Researcher: The binder covers a surface of RsfS, a ribosomal silencing factor from an Acidobacteriota bacterium, where strands carrying aromatic, aliphatic and acidic side chains are bordered by loops and a largely hydrophobic helical stretch.

The target sequence is: MKMDTLKLALKSADDKKAHDCVALDISGIASFASRFLIVTGDSSRQNQAIADEIEKTLAGAGVRPEHVEGYRNAEWILLDYGDLVVHIFSRTARTYYDLERLWRDGRRLDVERLLADPAPGAAGQGARTAGGSGRKSAPGQG

The starting minibinder, 74 residues long, is: MEEDIKKVEKLIEKFKKALNDEEFIDEMFSPPEDEEDREELKKTFRYMLKKIIQINSNILAELKEEYIKELLNQ

Co-folded model of the target and the binder:
Amino acid sequence: MKMDTLKLALKSADDKKAHDCVALDISGIASFASRFLIVTGDSSRQNQAIADEIEKTLAGAGVRPEHVEGYRNAEWILLDYGDLVVHIFSRTARTYYDLERLWRDGRRLDVERLLADPAPGAAGQGARTAGGSGRKSAPGQG
Amino acid sequence: MEEDIKKVEKLIEKFKKALNDEEFIDEMFSPPEDEEDREELKKTFRYMLKKIIQINSNILAELKEEYIKELLNQ
């Protein structure tokens, strides 16, 4: 089961402020876990940053994409990780083309629960906070 | 098991039909403002359809293999 890859990708997208995140089980057959992760960014530049962060995080876990499509235009970036395919849409592409209708019958996963229980070793998770209970606030601007 | 096989076969057939239907693909991305962007979207769409077909074809092969083993062990 590649749930850890899905959780890492989702956490990376969330860290880059992706929204309208949906995770789907495409097959609907539990022993063959194949997942789509679908997220939305507000600009081409943000979509590229989301893709870059996902690639960076998964590379740290030893996972490389088999294929990347659409990075240049970034209206729809597809990252193919085998059992996981990540779709990063612009808001316009997400709503205008409504491509989700092609796989709307897939079983939806609970994204909020996935974010609340990140994969072990997820970059944003950390095993523990270093040196204390928290981080200092950002310095004020003078 | 047989229900899972039928379900996966139906998904494969659905997406193969879409992949081979040029008019459907053209209409899906009509009309973008930029022809180059439209072609890039269509390329991404075809890749996605091929990937879904691949995933489900692999699952189908595993299901059928398991089903055949079950029949032979009767």

How do they meet?

Modeller: The binder's third helix lies across the target's strands, while its first two helices reach the helical stretch. All structures and binding effects here are computed, and none has been tested experimentally. Each candidate is made from, and compared with, the best design so far, called the template.

Researcher: What does Tyr47Leu do in the binder's third helix?

Modeller: It is predicted to weaken binding greatly. Tyr47 rests against the target's His67, Leu78 and Asp80 and forms a hydrogen bond to Asp80. Leucine is shorter and its side chain cannot make that bond, a plausible cause, though the candidate cannot be placed reliably enough to read its contacts.

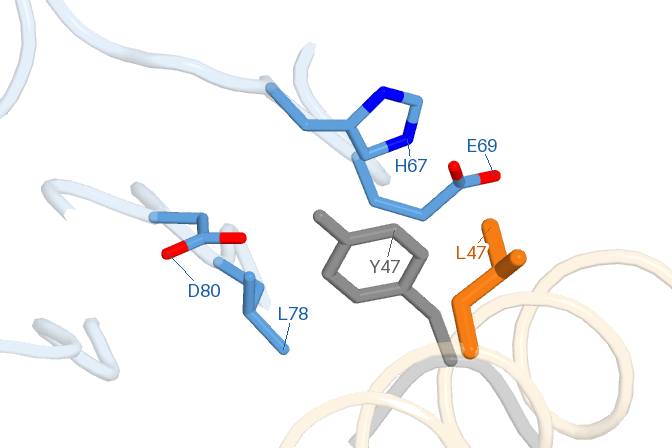
Tyr47Leu laid onto the template's pose, with the old side chain gray, the new one orange, and target residues His67, Glu69, Leu78 and Asp80 blue. Dashes in these pictures mark polar contacts in a single prediction; only those that persist from model to model count as bonds in the text.

Researcher: And Glu40Ile, earlier in that helix?

Modeller: Computed binding is about the same, so the template stays. Glu40 touches the target's Gly70 and Asn73, forms a salt bridge with Arg72 and hydrogen-bonds to the Asn73 backbone. Isoleucine keeps only the packing against Asn73. Gains elsewhere, including a bond from binder Asn56 to the target's Gly28 backbone, may compensate.

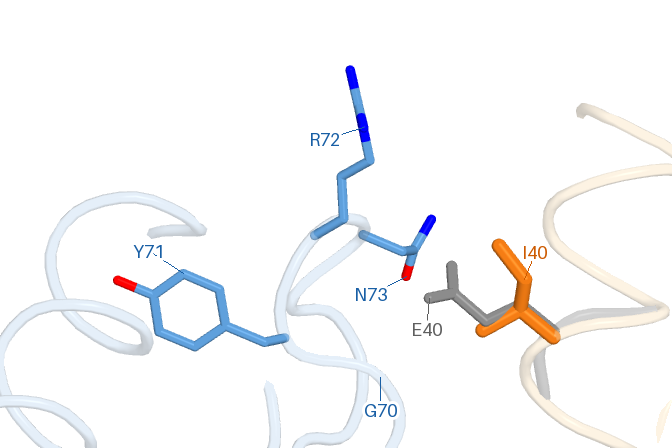
Glu40Ile beside target residues Gly70, Arg72 and Asn73.

Researcher: How does Thr44Ser fare?

Modeller: It is expected to hurt. Thr44, also in the third helix, fits against the target's Glu69, Trp76 and Leu78, whereas serine reaches only Trp76. Both have a hydroxyl, so threonine's methyl group probably supplies the missing packing.

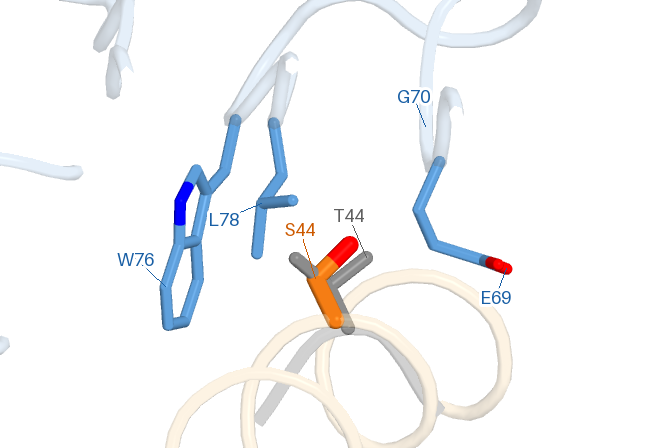
Thr44Ser with target residues Glu69, Trp76 and Leu78.

Researcher: What about Phe29Met, Ser30Met, Thr44Tyr and Ile59Trp together?

Modeller: Computed binding goes down sharply, and no dependable pose emerges. In the template, Phe29 in the second helix meets the target's Trp76 and Tyr97, loop residue Ser30 grazes its Tyr96, and Ile59 lies against its Phe32. With the site at 44 altered too, this candidate alone cannot assign the blame.

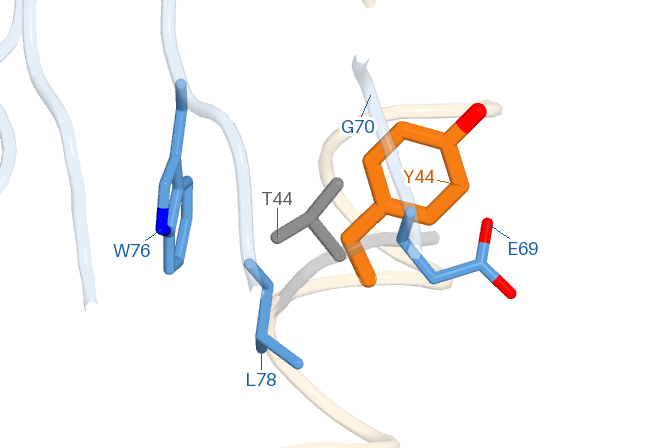
Thr44Tyr, one of the combined changes, near target residues Glu69, Trp76 and Leu78.

Researcher: And Thr44Tyr by itself?

Modeller: That alone is predicted to destabilize the complex severely, again leaving the binder's position uncertain. A phenol ring is probably too large for the space threonine occupies among the target's Glu69, Trp76 and Leu78. This could account for the previous result, without showing that the other three changes are harmless.

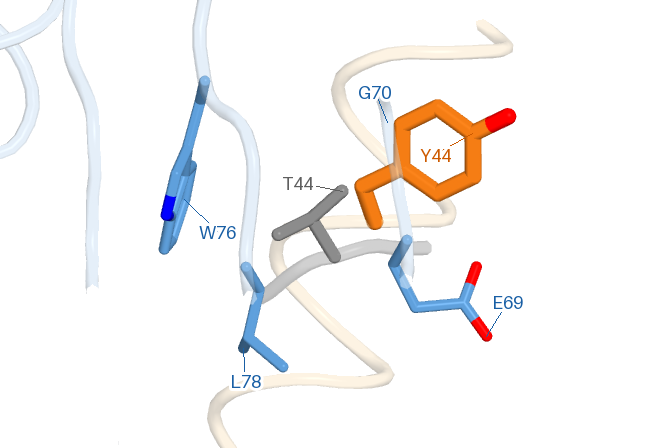
Thr44Tyr alone, with target residues Glu69, Trp76 and Leu78.

Researcher: What happens with Glu40Leu, Lys43Met, Phe45Gly and Met48Leu?

Modeller: They are expected to hurt badly, and the new contacts cannot be established. In the template, Phe45 nestles against the target's Trp76, Leu99 and Leu102, and Met48 against its Phe36, Trp76, His87 and Trp103. Glycine removes an entire ring and tends to loosen helices. The changes at 40 and 43 also remove the charges that pair with target Arg72 and Glu69, respectively. Any of these could contribute.

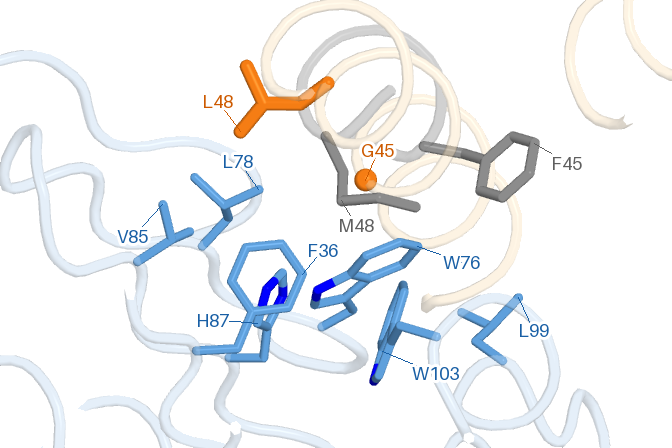
Met48Leu and Phe45Gly laid onto the template's pose, with target residues Phe36, Trp76, Leu99 and Trp103.

Researcher: How about Lys14Leu, Pro31Leu, Leu41Lys and Lys51Asn?

Modeller: This set is predicted to weaken binding greatly, with no trustworthy pose. Lys51 normally forms salt bridges with the target's Glu66 and Asp80 and bonds to its Gly82 backbone, a network that short, neutral asparagine is unlikely to maintain. Leu41Lys puts a charge where leucine meets target Trp76 and Tyr97. Lys14's bond to the target's Leu102 backbone and Pro31's contact with its Tyr96 are also at stake, so the causes remain entangled.

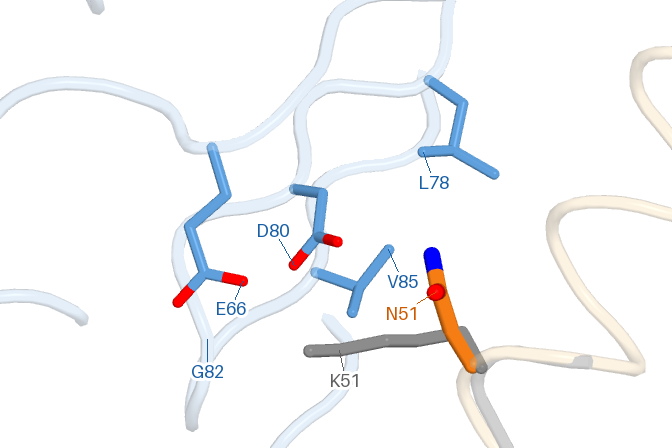
Lys51Asn laid onto the template's pose, near target residues Glu66, Asp80 and Gly82.

Researcher: What does Glu62Val do, further along the third helix?

Modeller: It leaves computed binding essentially unchanged and is not kept. Valine leans on the target's Phe32 as glutamate does, suggesting that this contact does not depend on a negative charge.

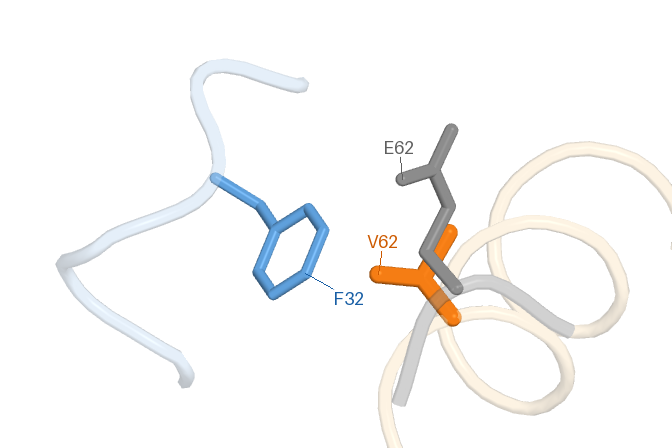
Glu62Val next to target residue Phe32.

Researcher: And Leu41Ile?

Modeller: Computed binding goes down. Both isomers contact the target's Trp76 and Tyr97, although binder Phe15 loses touch with target Leu102. Isoleucine branches closer to the backbone and may suit the helix less well, but the local contacts do not explain the drop.

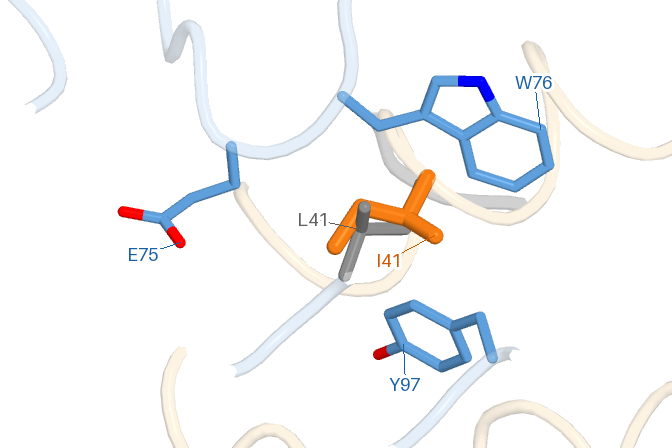
Leu41Ile with target residues Glu75, Trp76 and Tyr97.

Researcher: What is the prediction for Tyr47Arg?

Modeller: It is predicted to destabilize the complex greatly. Arginine could in principle pair with the target's Asp80, but no reliable pose supports that. Since leucine also does poorly here, the site probably favors tyrosine's combination of a flat ring against target His67 and Leu78 and a hydroxyl for Asp80.

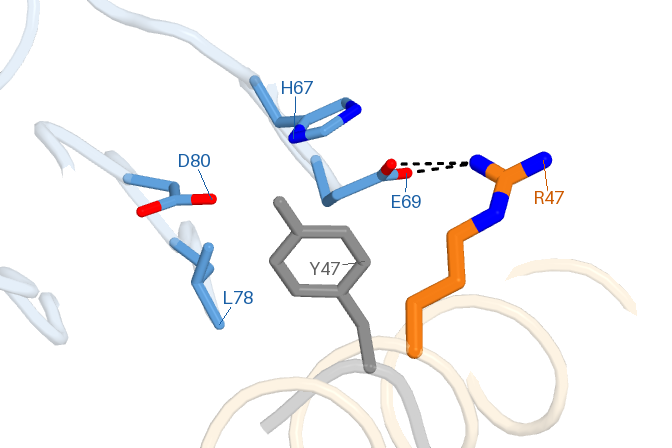
Tyr47Arg among target residues His67, Glu69, Leu78 and Asp80.

Researcher: And for Thr44Glu?

Modeller: Computed binding falls steeply, and the binder's placement is unresolved. The change would put a longer, negative side chain beside the target's acidic Glu69 and hydrophobic Trp76 and Leu78. Taken with serine and tyrosine, it suggests a site closely matched to threonine's size and shape.

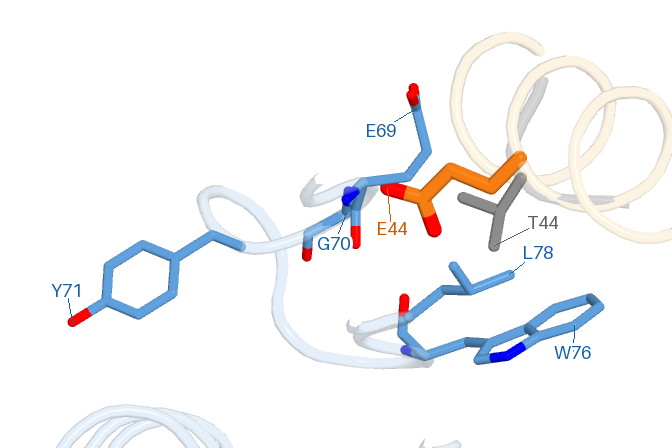
Thr44Glu laid onto the template's pose, with target residues Glu69, Trp76 and Leu78.

Researcher: What comes of Glu40Gln, Phe45Leu, Tyr47Phe and Ile59Thr?

Modeller: Together they are expected to hurt greatly, with no pose firm enough to interpret. Phenylalanine at 47 lacks the hydroxyl that bonds to target Asp80, and leucine at 45 offers less surface to target Trp76. Position 40 loses its charge, and 59 becomes more polar beside target Phe32. The hydroxyl is a reasonable suspect, but its effect is not isolated.

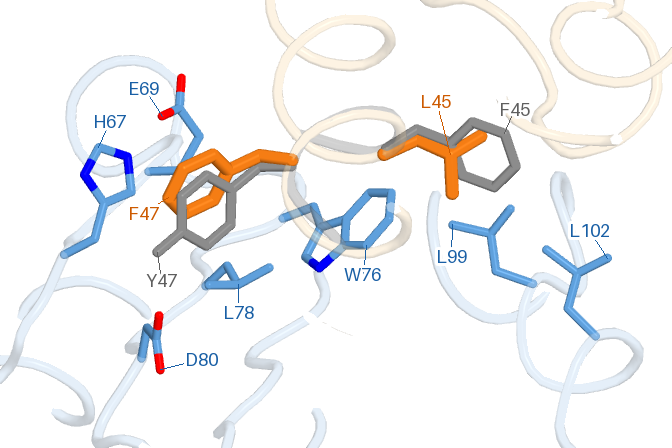
Tyr47Phe and Phe45Leu laid onto the template's pose, with target residues His67, Trp76, Asp80 and Leu102.

Researcher: How does Ile52Leu fare, in the third helix?

Modeller: It is predicted to strengthen binding, and this candidate becomes the template. Ile52 touches the target's Phe36 and Trp103, while leucine touches only Phe36, so the local contacts do not explain the gain. Elsewhere, binder Met48 reaches target Leu102, Asn58 meets target Phe32, and Glu40 bonds to the target's Arg72 backbone, while binder Asp4, Lys14 and Phe29 each lose a contact. The benefit may come from small adjustments across the interface.

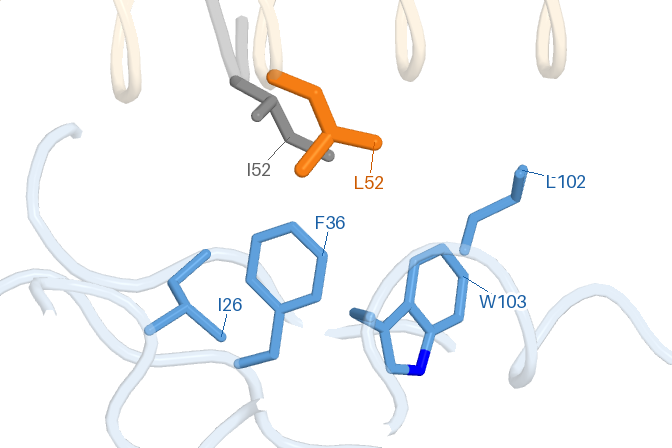
Ile52Leu with target residues Ile26, Phe36, Leu102 and Trp103.

Researcher: On that template, what does Glu40Asn do?

Modeller: It is predicted to weaken binding. Glu40 here packs against the target's Gly70 and Asn73 and bonds to the backbones of Arg72 and Asn73, whereas asparagine only brushes Asn73. Binder Met48 also loses target Leu78 and Leu102 while gaining His87. Isoleucine is tolerated on the earlier template, so lost packing seems a likelier cause than lost charge alone.

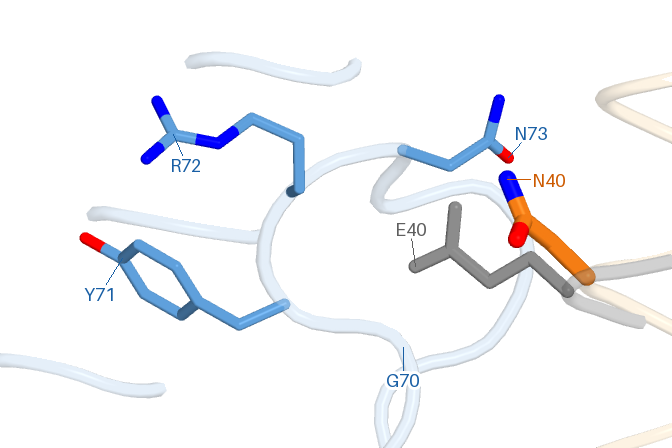
Glu40Asn beside target residues Gly70, Arg72 and Asn73.

Researcher: What about Ala18Met, Met28Phe, Pro31Lys and Leu52Phe?

Modeller: Computed binding goes up, and all four changes enter the template. In the first helix, Met18 reaches the target's Leu102, where alanine has no lasting contact. In the second, Phe28 settles against target Tyr97 and Leu99, which methionine only skims. Lys31 keeps the loop's contact with target Tyr96. Phe52 spans the target's Ile26, Phe36 and Trp103, where leucine meets just Phe36. Although binder Met48 loses target Leu102, fuller hydrophobic coverage probably explains the gain, with no single change able to claim it.

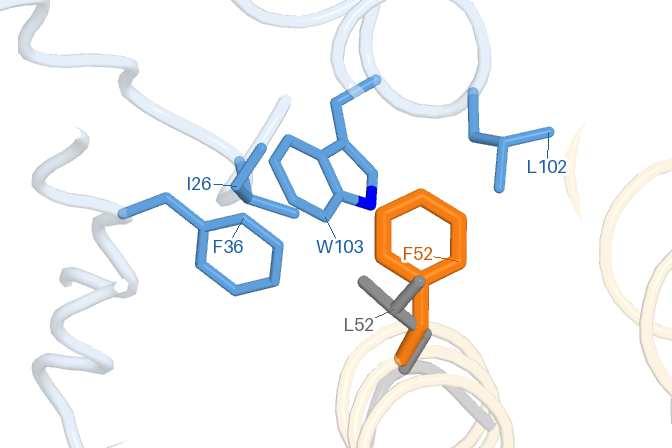
Leu52Phe with the old binder laid onto the new pose, among target residues Ile26, Phe36 and Trp103.

Researcher: And Glu36Trp, Leu41Met, Phe45Met and Asn58Phe, all in the third helix?

Modeller: They are predicted to destabilize the complex greatly. Glu36 forms a salt bridge with the target's Arg72, while tryptophan instead lies against its Glu75, Thr92 and Ala93. The binder shifts, and its Glu40 loses both a salt bridge and a backbone bond to Arg72. Met41 keeps leucine's partners, Met45 loses target Leu99, and Phe58 finds no steady partner. Disruption around Arg72 may be part of the cost.

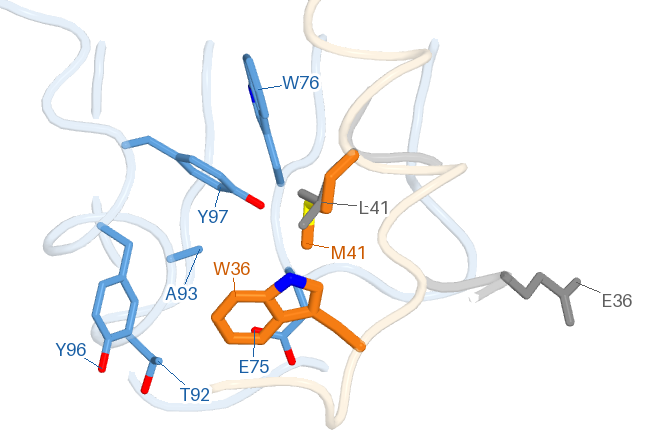
Glu36Trp and Leu41Met with the old binder laid onto the new pose, near target residues Glu75, Trp76, Thr92, Ala93 and Tyr97.

Researcher: What does Phe28Leu do?

Modeller: It is expected to hurt. Leucine keeps the target's Tyr97 but no longer reaches its Leu99. Binder Glu36 and Glu40 also lose contacts with target Arg72, though new hydrogen bonds form to its Tyr97 and Asn73. The larger ring at 28 seems better able to span the helical stretch.

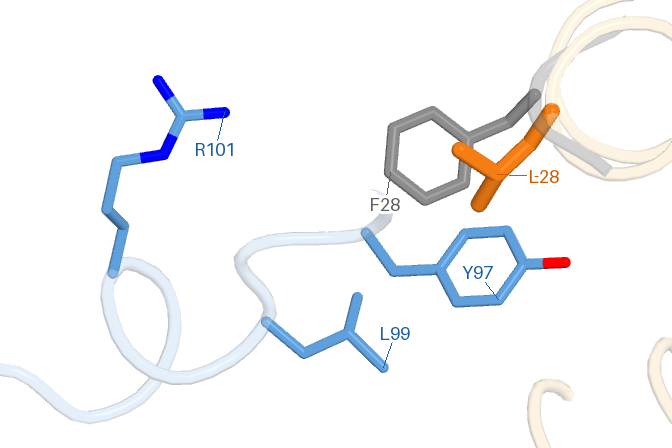
Phe28Leu with target residues Tyr97, Leu99 and Arg101.

Researcher: How do Glu36Ser, Phe45Met, Ala61Ile and Glu62Pro fare?

Modeller: Computed binding goes down. Ser36 gives up the salt bridge to target Arg72. Pro62 still touches target Phe32 but loses glutamate's hydrogen bond to target Ser31, and proline may strain the helix. Met45 retains all three of phenylalanine's partners, and position 61 has no steady contact either way. The lost polar contacts and the proline are plausible but unseparated causes.

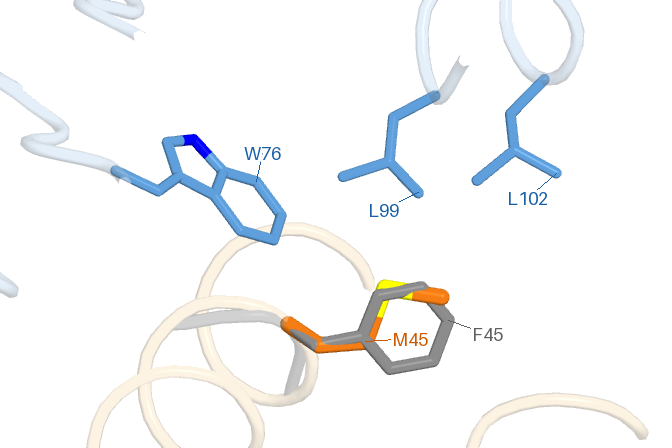
Phe45Met with target residues Trp76, Leu99 and Leu102.

Researcher: And Glu36Asp, Lys51Arg, Ile53Tyr and Glu62Lys?

Modeller: They are predicted to weaken binding greatly. The shorter Asp36 hardly reaches the target's Arg72. Arg51 keeps the salt bridge to target Asp80 and the bond to its Gly82 backbone, but loses its Val85. Lys62 loses target Ser31 and Phe32, and position 53 makes no lasting contact before or after. Preserving charge evidently need not preserve contacts, though the individual costs are unknown.

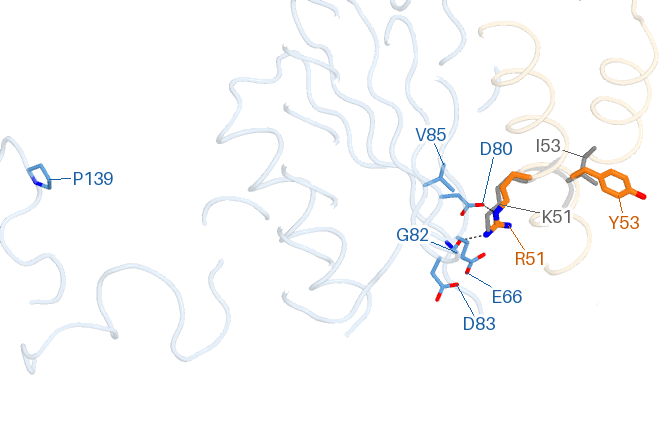
Lys51Arg and Ile53Tyr with target residues Glu66, Asp80, Gly82 and Val85.

Researcher: Which design is best overall?

Modeller: The template carrying Ala18Met, Met28Phe, Pro31Lys and Ile52Phe, the last reached by way of leucine. Its predicted binding is far stronger than the starting design's, and its interface is modelled with confidence.

Its sequence is: MEEDIKKVEKLIEKFKKMLNDEEFIDEFFSKPEDEEDREELKKTFRYMLKKFIQINSNILAELKEEYIKELLNQ

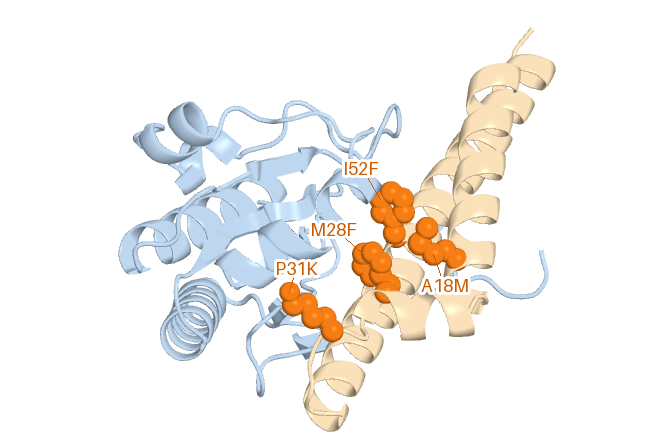
The final complex, with the target pale blue, the binder pale orange, and side chains that differ from the start as orange spheres.

Researcher: So what does this target want from a binder?

Modeller: The predictions favor a helix that lays hydrophobic side chains, Leu41, Phe45 and Met48, around the target's Trp76, with compact threonine at 44. At the target's Asp80, they favor tyrosine at 47 and, on less direct evidence, lysine at 51. They also favor broad hydrophobic coverage: Phe28 against target Tyr97 and Leu99 and, supported only as part of a group, Phe52 against target Ile26, Phe36 and Trp103 and Met18 against target Leu102. Glutamates at 36 and 40 have the reach for the target's Arg72 loop, although isoleucine at 40 and valine at 62 are tolerated in the starting design.

The predictions argue against shrinking position 44 or giving it a bulky or acidic side chain, replacing Tyr47 with leucine or arginine, and using isoleucine at 41, asparagine at 40 or leucine at 28.